# Fitting an antibody to a Sel1 repeat protein

How does an antibody grip a surface rich in charged and polar groups? This site on a bacterial Sel1 repeat family protein mixes arginines, histidines, acids and amides with aromatic rings, across helices and loops. Water already suits many of these groups, so covering them has a cost that the binder must repay.

Target sequence: MPHGISCALTGLWHDANGDWNTAHRVIQAGNSEEDAWVHAYLHRKEGDIDNAHYWYRRCNRQPAIESLENEWTTIAIALLEKDTDARST

Starting antibody Fv: VH: EVQLVQSGAEVKKPGESLKISCKGSGYTFTSVWLGWVRQMPGKGLEWMGDIHPETSYVYYSEKFKVQVTISADKSISTAYLQWSSLKASDTAMYYCARPYNSLILAFAYWGQGTLVTVSS VL: DIVMTQTPLSLSVTPGQPASISCRSSQSLEQKDADTQLHWYLQKPGQSPQLLIYEVSNRFEGVPDRFSGSGSGTDFTLKISRVEAEDVGVYYCMQTYGPRSTFGQGTKVEIK

In silico complex, binder last:
Amino acid sequence: MPHGISCALTGLWHDANGDWNTAHRVIQAGNSEEDAWVHAYLHRKEGDIDNAHYWYRRCNRQPAIESLENEWTTIAIALLEKDTDARST
Amino acid sequence: EVQLVQSGAEVKKPGESLKISCKGSGYTFTSVWLGWVRQMPGKGLEWMGDIHPETSYVYYSEKFKVQVTISADKSISTAYLQWSSLKASDTAMYYCARPYNSLILAFAYWGQGTLVTVSS
Amino acid sequence: DIVMTQTPLSLSVTPGQPASISCRSSQSLEQKDADTQLHWYLQKPGQSPQLLIYEVSNRFEGVPDRFSGSGSGTDFTLKISRVEAEDVGVYYCMQTYGPRSTFGQGTKVEIK
């Protein structure tokens, strides 16, 4: 697991490795809009659509209509662009 | 100093179209969803829908989904509620409202309301 | 859609006495990974609604501590420990669970 990575990116990494439960647990530890976005995606992936809609509202985003794979990529790109600043110490 | 300022009262006849507005100021308009709420004379509050101002995506109440159109023009920080053909039953006070912030979805800021009267 | 049912619909209270308003949802508002999305508003005569309590029990800024909220699952309560003249109006609960929000039908509070 990469060190110094945000909760949201860590969650996507676990999801990409097929560990939805760990991905979900990791992003629950955060309260950012980025964590809420990954949260929405994870609930959409599991089919809990009402819960996904709550998390899209919570991250100030419309619900995704693209494929799960495309949304994952969209989130990852957005997070990597932002996380570059967070890793500067 | 978050403010939601709505357009003025309207008196219309059945079958006419109408578009009322809600202008947000004192905050970044696209930072939160914005909702519309109806209150018929002597009745309670009814949620009509929420709009995502950045994309104009709308969650509609099932009751209102085919009755109204909710839209926004983010370039002028304004949301709209629109009817293509008014009915007498559309007579009501209409409020716009927004959440406190993106984390707390409770409507903390409300417009002053727009009274719409539809009668022959 | 989730139906929110308030009781009573009308309440007449002697000044200084407590008041209690019930709100019941047609399905549980419990979310395993989020705060319960149940809120309370007051609409005073001739005014826009104002937020009192958000997420069950949190008082919004400027709201007196005589207002308190509680509940879980499908059953929620707003309490006013000592009703004052300025508390008259209609009280609404609202849920923001899922894609579509709903209000309760309102509880009118009057001073007798």

All structures and binding effects here are computed, and only experiments could confirm them. Antibody residues are marked heavy or light, and unmarked residues belong to the target. Numbering runs sequentially along each chain. Each mutant is made from and compared with the working design, the best so far.

## 1. What do heavy T30S, W33A and Y59R do together with light D33Y?

They are predicted to weaken binding greatly. The mutant cannot be placed reliably, so only the old contacts offer clues. Heavy T30 bonds to N60 through its backbone, heavy W33 and heavy Y59 lie against R57, and light D33 hydrogen-bonds to H24, H39 and H43. Removing rings or crowding the histidines could be costly, but no edit is isolated.

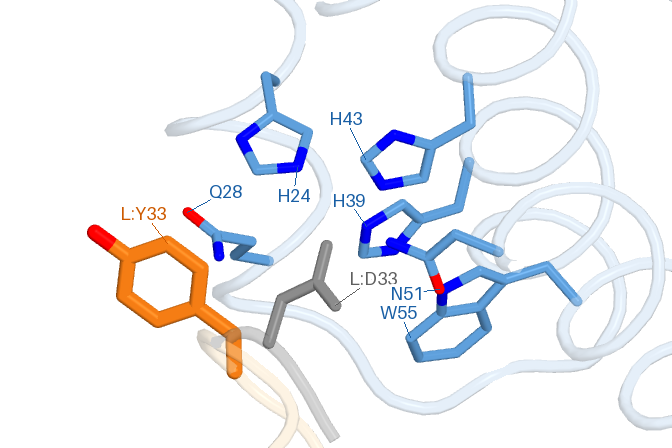
Light D33Y, overlaid on the earlier pose, with the old side chain gray, the new one orange and target residues including H24, H39 and H43 blue. Dashes in these pictures mark polar contacts in a single prediction; the description keeps to bonds found in a majority of the models.

## 2. How does heavy S102L fare?

It is superior by the score and enters the working design. In CDR-H3, serine's hydrogen bond to E33 gives way to leucine resting against E33 and N60, with a backbone bond to R58. Better surface coverage may outweigh both the lost bond and some light-chain contacts lost at Y54 and W55.

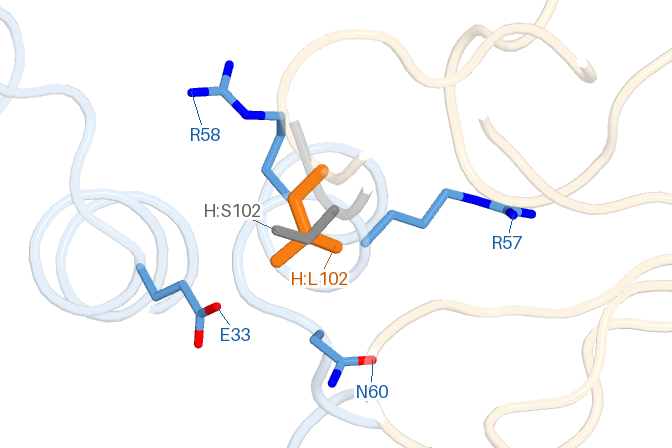
Heavy S102L beside E33, R58 and N60.

## 3. What follows from heavy S31L, D50Q, Y57A and L103I?

Predicted binding weakens sharply. Heavy Q50 gives up the salt bridge to R57, heavy A57 no longer reaches P63, and heavy L31 loses its backbone bond to N60. Heavy I103 meets R58 and heavy W33 gains hydrogen bonds, apparently too little compensation.

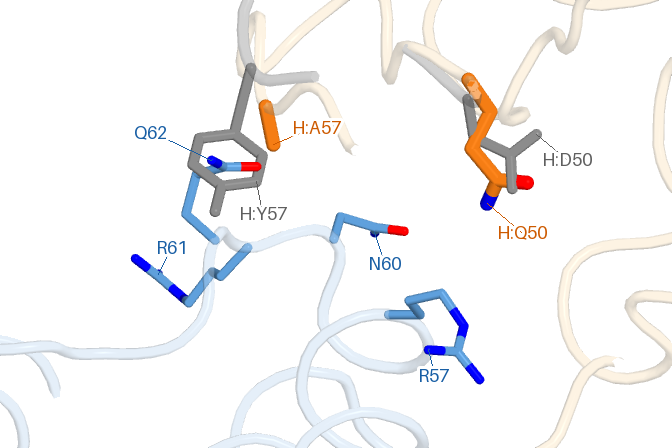
Heavy Y57A and D50Q near R57, R61 and Q62, with the old binder overlaid on the new pose.

## 4. What does light T96L do?

This edit is predicted to strengthen binding and is carried forward. The CDR-L3 threonine has no lasting target contact, whereas leucine reaches R57. Arginine offers a hydrocarbon stem as well as a charge, which may explain the fit. Heavy W33 meanwhile leaves R57, and light Q31 loses its bond to N51.

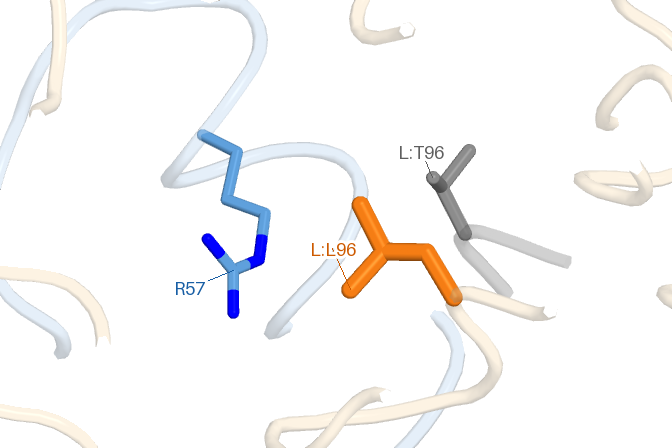
Light T96L beside R57.

## 5. How do heavy W33Y, H52N and F107P fare with light P99D?

The mutant is inferior by the score. Light D99 loses proline's backbone bond to R57 and brings a negative charge near the target's D50, suggesting repulsion. Heavy N52 keeps a bond to the N60 backbone but loses histidine's packing against N60 and R61. Heavy Y33 bonds to the R61 backbone, while heavy position 107 makes no steady contact either way.

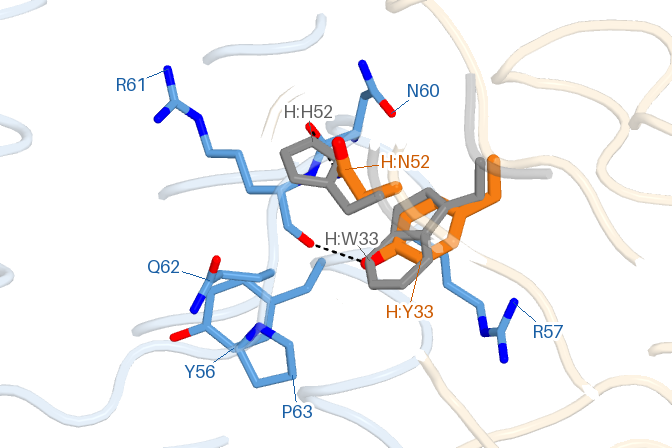
Heavy W33Y and H52N near N60, R61 and Q62.

## 6. What about heavy W33Y, Y57F and L103Y with light D35P?

Together they strengthen predicted binding, and all four join the working design. Heavy Y33 exchanges tryptophan's Q62 contact for R57 and R61, bonding to the latter's backbone. Heavy F57 still covers Q62 and P63. Heavy Y103 settles against N31 and R58, which leucine only grazes, and bonds to the N31 backbone. Light P35 adds contact with Y54. Broader packing plausibly helps, though no single edit can take the credit.

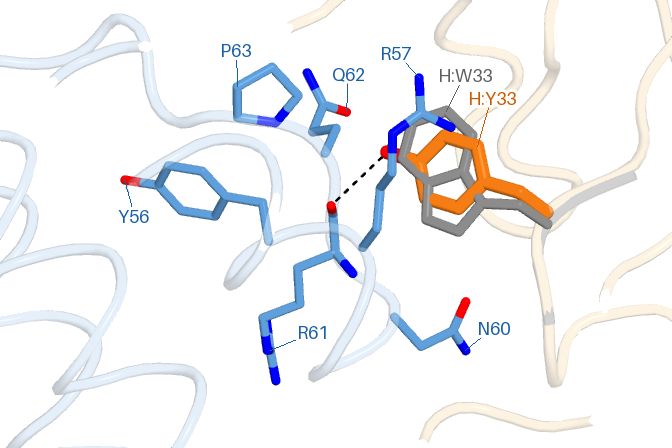
Heavy W33Y near R57, R61 and Q62.

## 7. What happens with heavy Y33Q, L102D and Y103N plus light Q31N?

By the score, this mutant is far inferior. Heavy D102 puts an acid beside E33, where repulsion is likely. Heavy Q33 and heavy N103 hydrogen-bond to R57 and R58 respectively, but abandon R61 and N31. Light N31 retains contact with N51. The new polar bonds seem a poor trade for the lost packing.

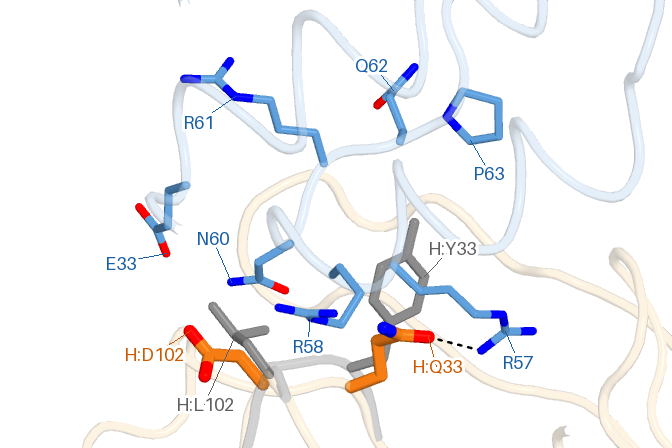
Heavy Y33Q and L102D near E33, R57, R58 and R61.

## 8. How does light Q31R compare?

Predicted binding is about the same, so glutamine stays. In CDR-L1, arginine keeps the N51 contact, adds a hydrogen bond there and reaches Y54. However, light P35 leaves Y54 and heavy L105 leaves R57, so gains and losses may cancel.

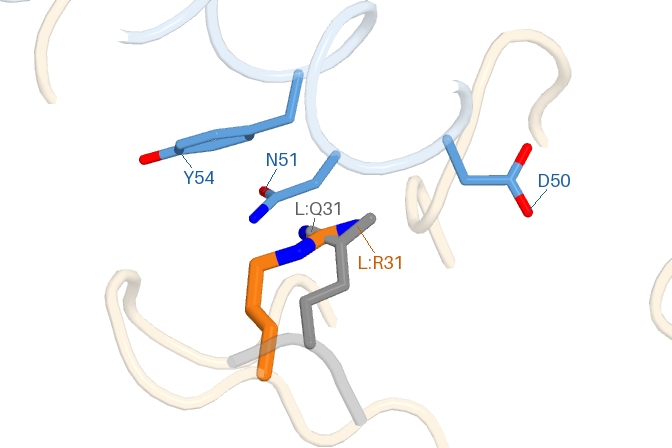
Light Q31R beside the target's D50, N51 and Y54.

## 9. What comes of heavy T55I and Y103P with light K32Y and L96V?

A large weakening of binding is predicted. Light Y32 trades lysine's salt bridge with E46 for contact with W20, H24 and H43 and a backbone bond to N51. Heavy I55 loses threonine's bond to Q62, heavy P103 loses N31, and the shorter light V96 hardly reaches R57. Any of these losses could contribute.

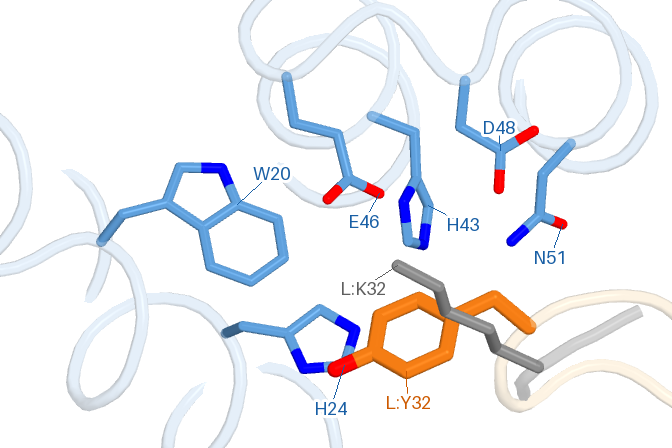
Light K32Y among W20, H24, H43 and E46.

## 10. What is the effect of heavy Y103F?

The two are roughly level by the score, and tyrosine remains. Phenylalanine lacks the hydroxyl that bonds to the N31 backbone, yet still lies against N31 and R58. That bond appears to add little, perhaps because water can substitute.

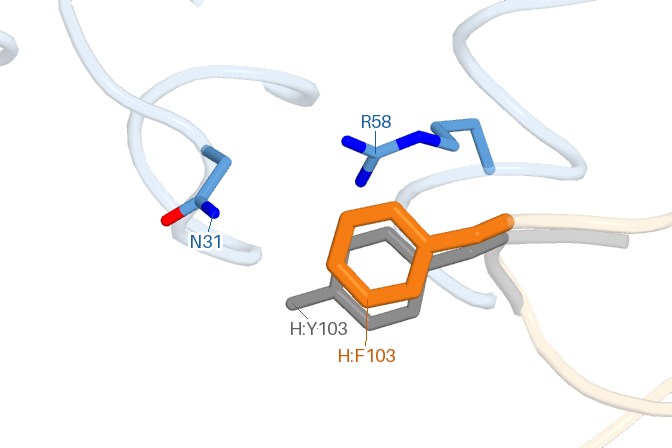
Heavy Y103F beside N31 and R58.

## 11. What is the effect of heavy F57L?

It is predicted to weaken binding greatly. In CDR-H2, leucine stays on Q62 and gains a backbone bond there, but loses P63. Heavy Y33 also releases R61, and heavy D50 loses its salt bridge to R57. Aromatic rings stack well against proline, so this one may hold the neighbouring contacts in place.

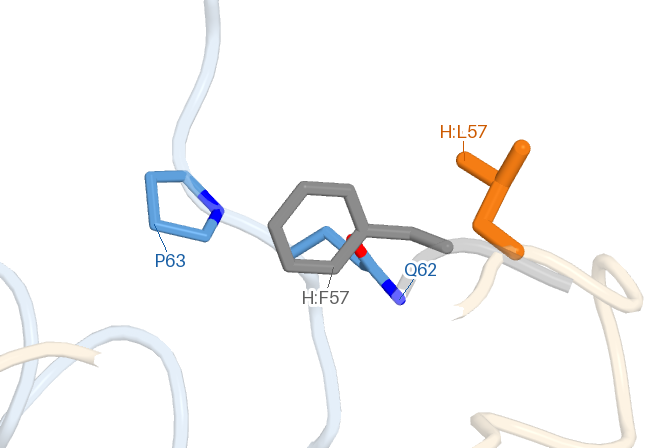
Heavy F57L beside Q62 and P63.

## 12. How does heavy Y33E fare?

It is inferior by the score. In CDR-H1, glutamate forms a salt bridge to R57 but forfeits tyrosine's packing on both arginines and its bond to the R61 backbone. Heavy S31 also loses its bond to N60. Matching the charge apparently cannot replace the ring's fit.

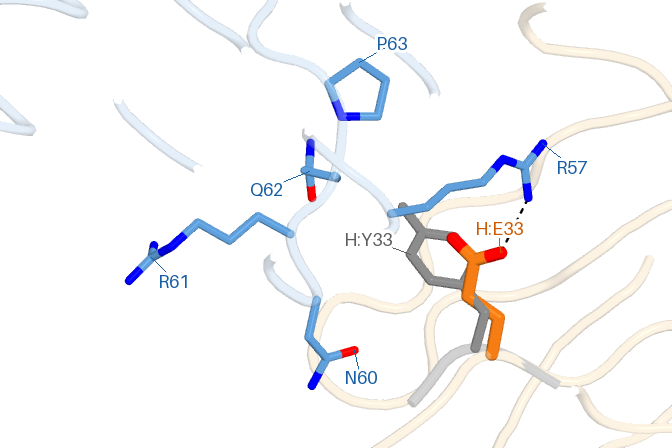
Heavy Y33E near R57, N60 and R61.

## 13. What does light Y97H do?

Predicted binding hardly moves, and the edit is not kept. Either ring in this CDR-L3 position rests against the target's D50, suggesting that the smaller one suffices.

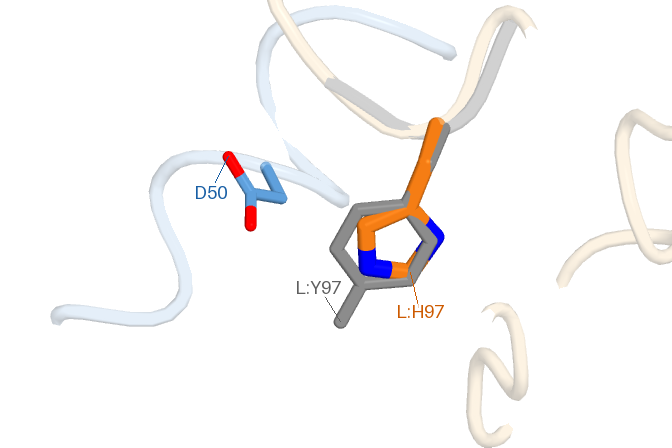
Light Y97H beside the target's D50.

## 14. How does heavy D50E compare?

It is essentially tied by the score, so aspartate stays. The longer acid preserves the salt bridge to R57. Light G98 gains a backbone bond to R57 while heavy Y33 loses packing on R61. Charge may matter more here than exact length.

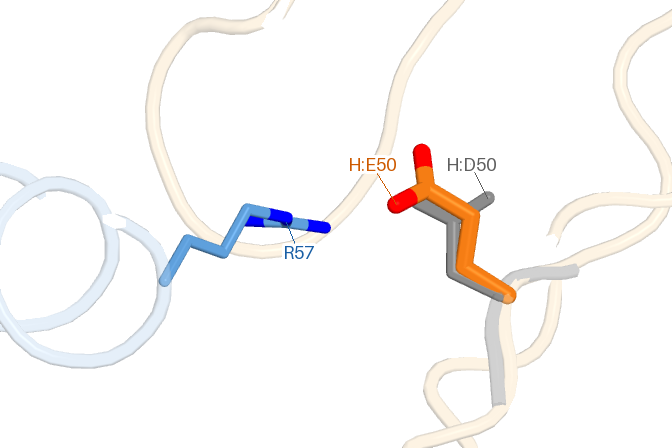
Heavy D50E beside R57.

## 15. What happens with heavy S102L's leucine changed by the edit L102V?

Binding is predicted to stay about the same, and leucine is retained. Valine touches R58 but no longer E33 or N60. Those two contacts therefore look dispensable when a nonpolar side chain covers R58.

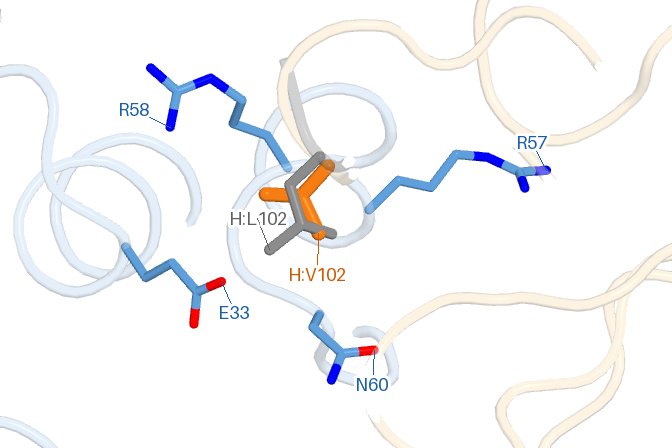
Heavy L102V near E33, R58 and N60.

## What this target wants from a binder

The best design overall carries heavy W33Y, Y57F, S102L and L103Y with light D35P and T96L. It is predicted to bind far more strongly than the start, with a confidently modelled interface.

Its sequence: VH: EVQLVQSGAEVKKPGESLKISCKGSGYTFTSVYLGWVRQMPGKGLEWMGDIHPETSFVYYSEKFKVQVTISADKSISTAYLQWSSLKASDTAMYYCARPYNLYILAFAYWGQGTLVTVSS VL: DIVMTQTPLSLSVTPGQPASISCRSSQSLEQKDAPTQLHWYLQKPGQSPQLLIYEVSNRFEGVPDRFSGSGSGTDFTLKISRVEAEDVGVYYCMQLYGPRSTFGQGTKVEIK

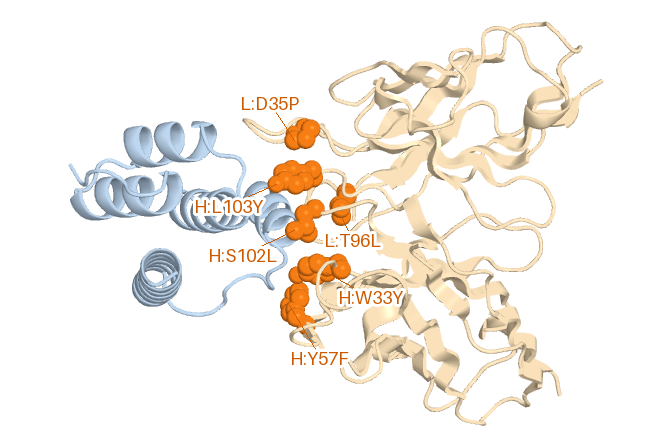
The final complex, with the target pale blue, the binder pale orange and side chains that differ from the start as orange spheres.

The predictions favor surrounding R57 with an acid at heavy 50 and packing from heavy Y33, heavy Y59, heavy L105 and light L96. They also favor an aromatic ring at heavy 57 over Q62 and P63. Near R58, leucine or valine suits heavy 102, and tyrosine or phenylalanine suits heavy 103.

The best model also retains heavy H52 at N60, heavy T55 at Q62, light K32 at E46, light D33 among the histidines and light P35 on Y54, although none is tested alone.

Single edits argue against leucine at heavy 57 and glutamate at heavy 33. Less certainly, combined edits warn against placing acids beside the target's E33 or D50. Overall, the predictions favor preserving close packing over exchanging it for another polar bond.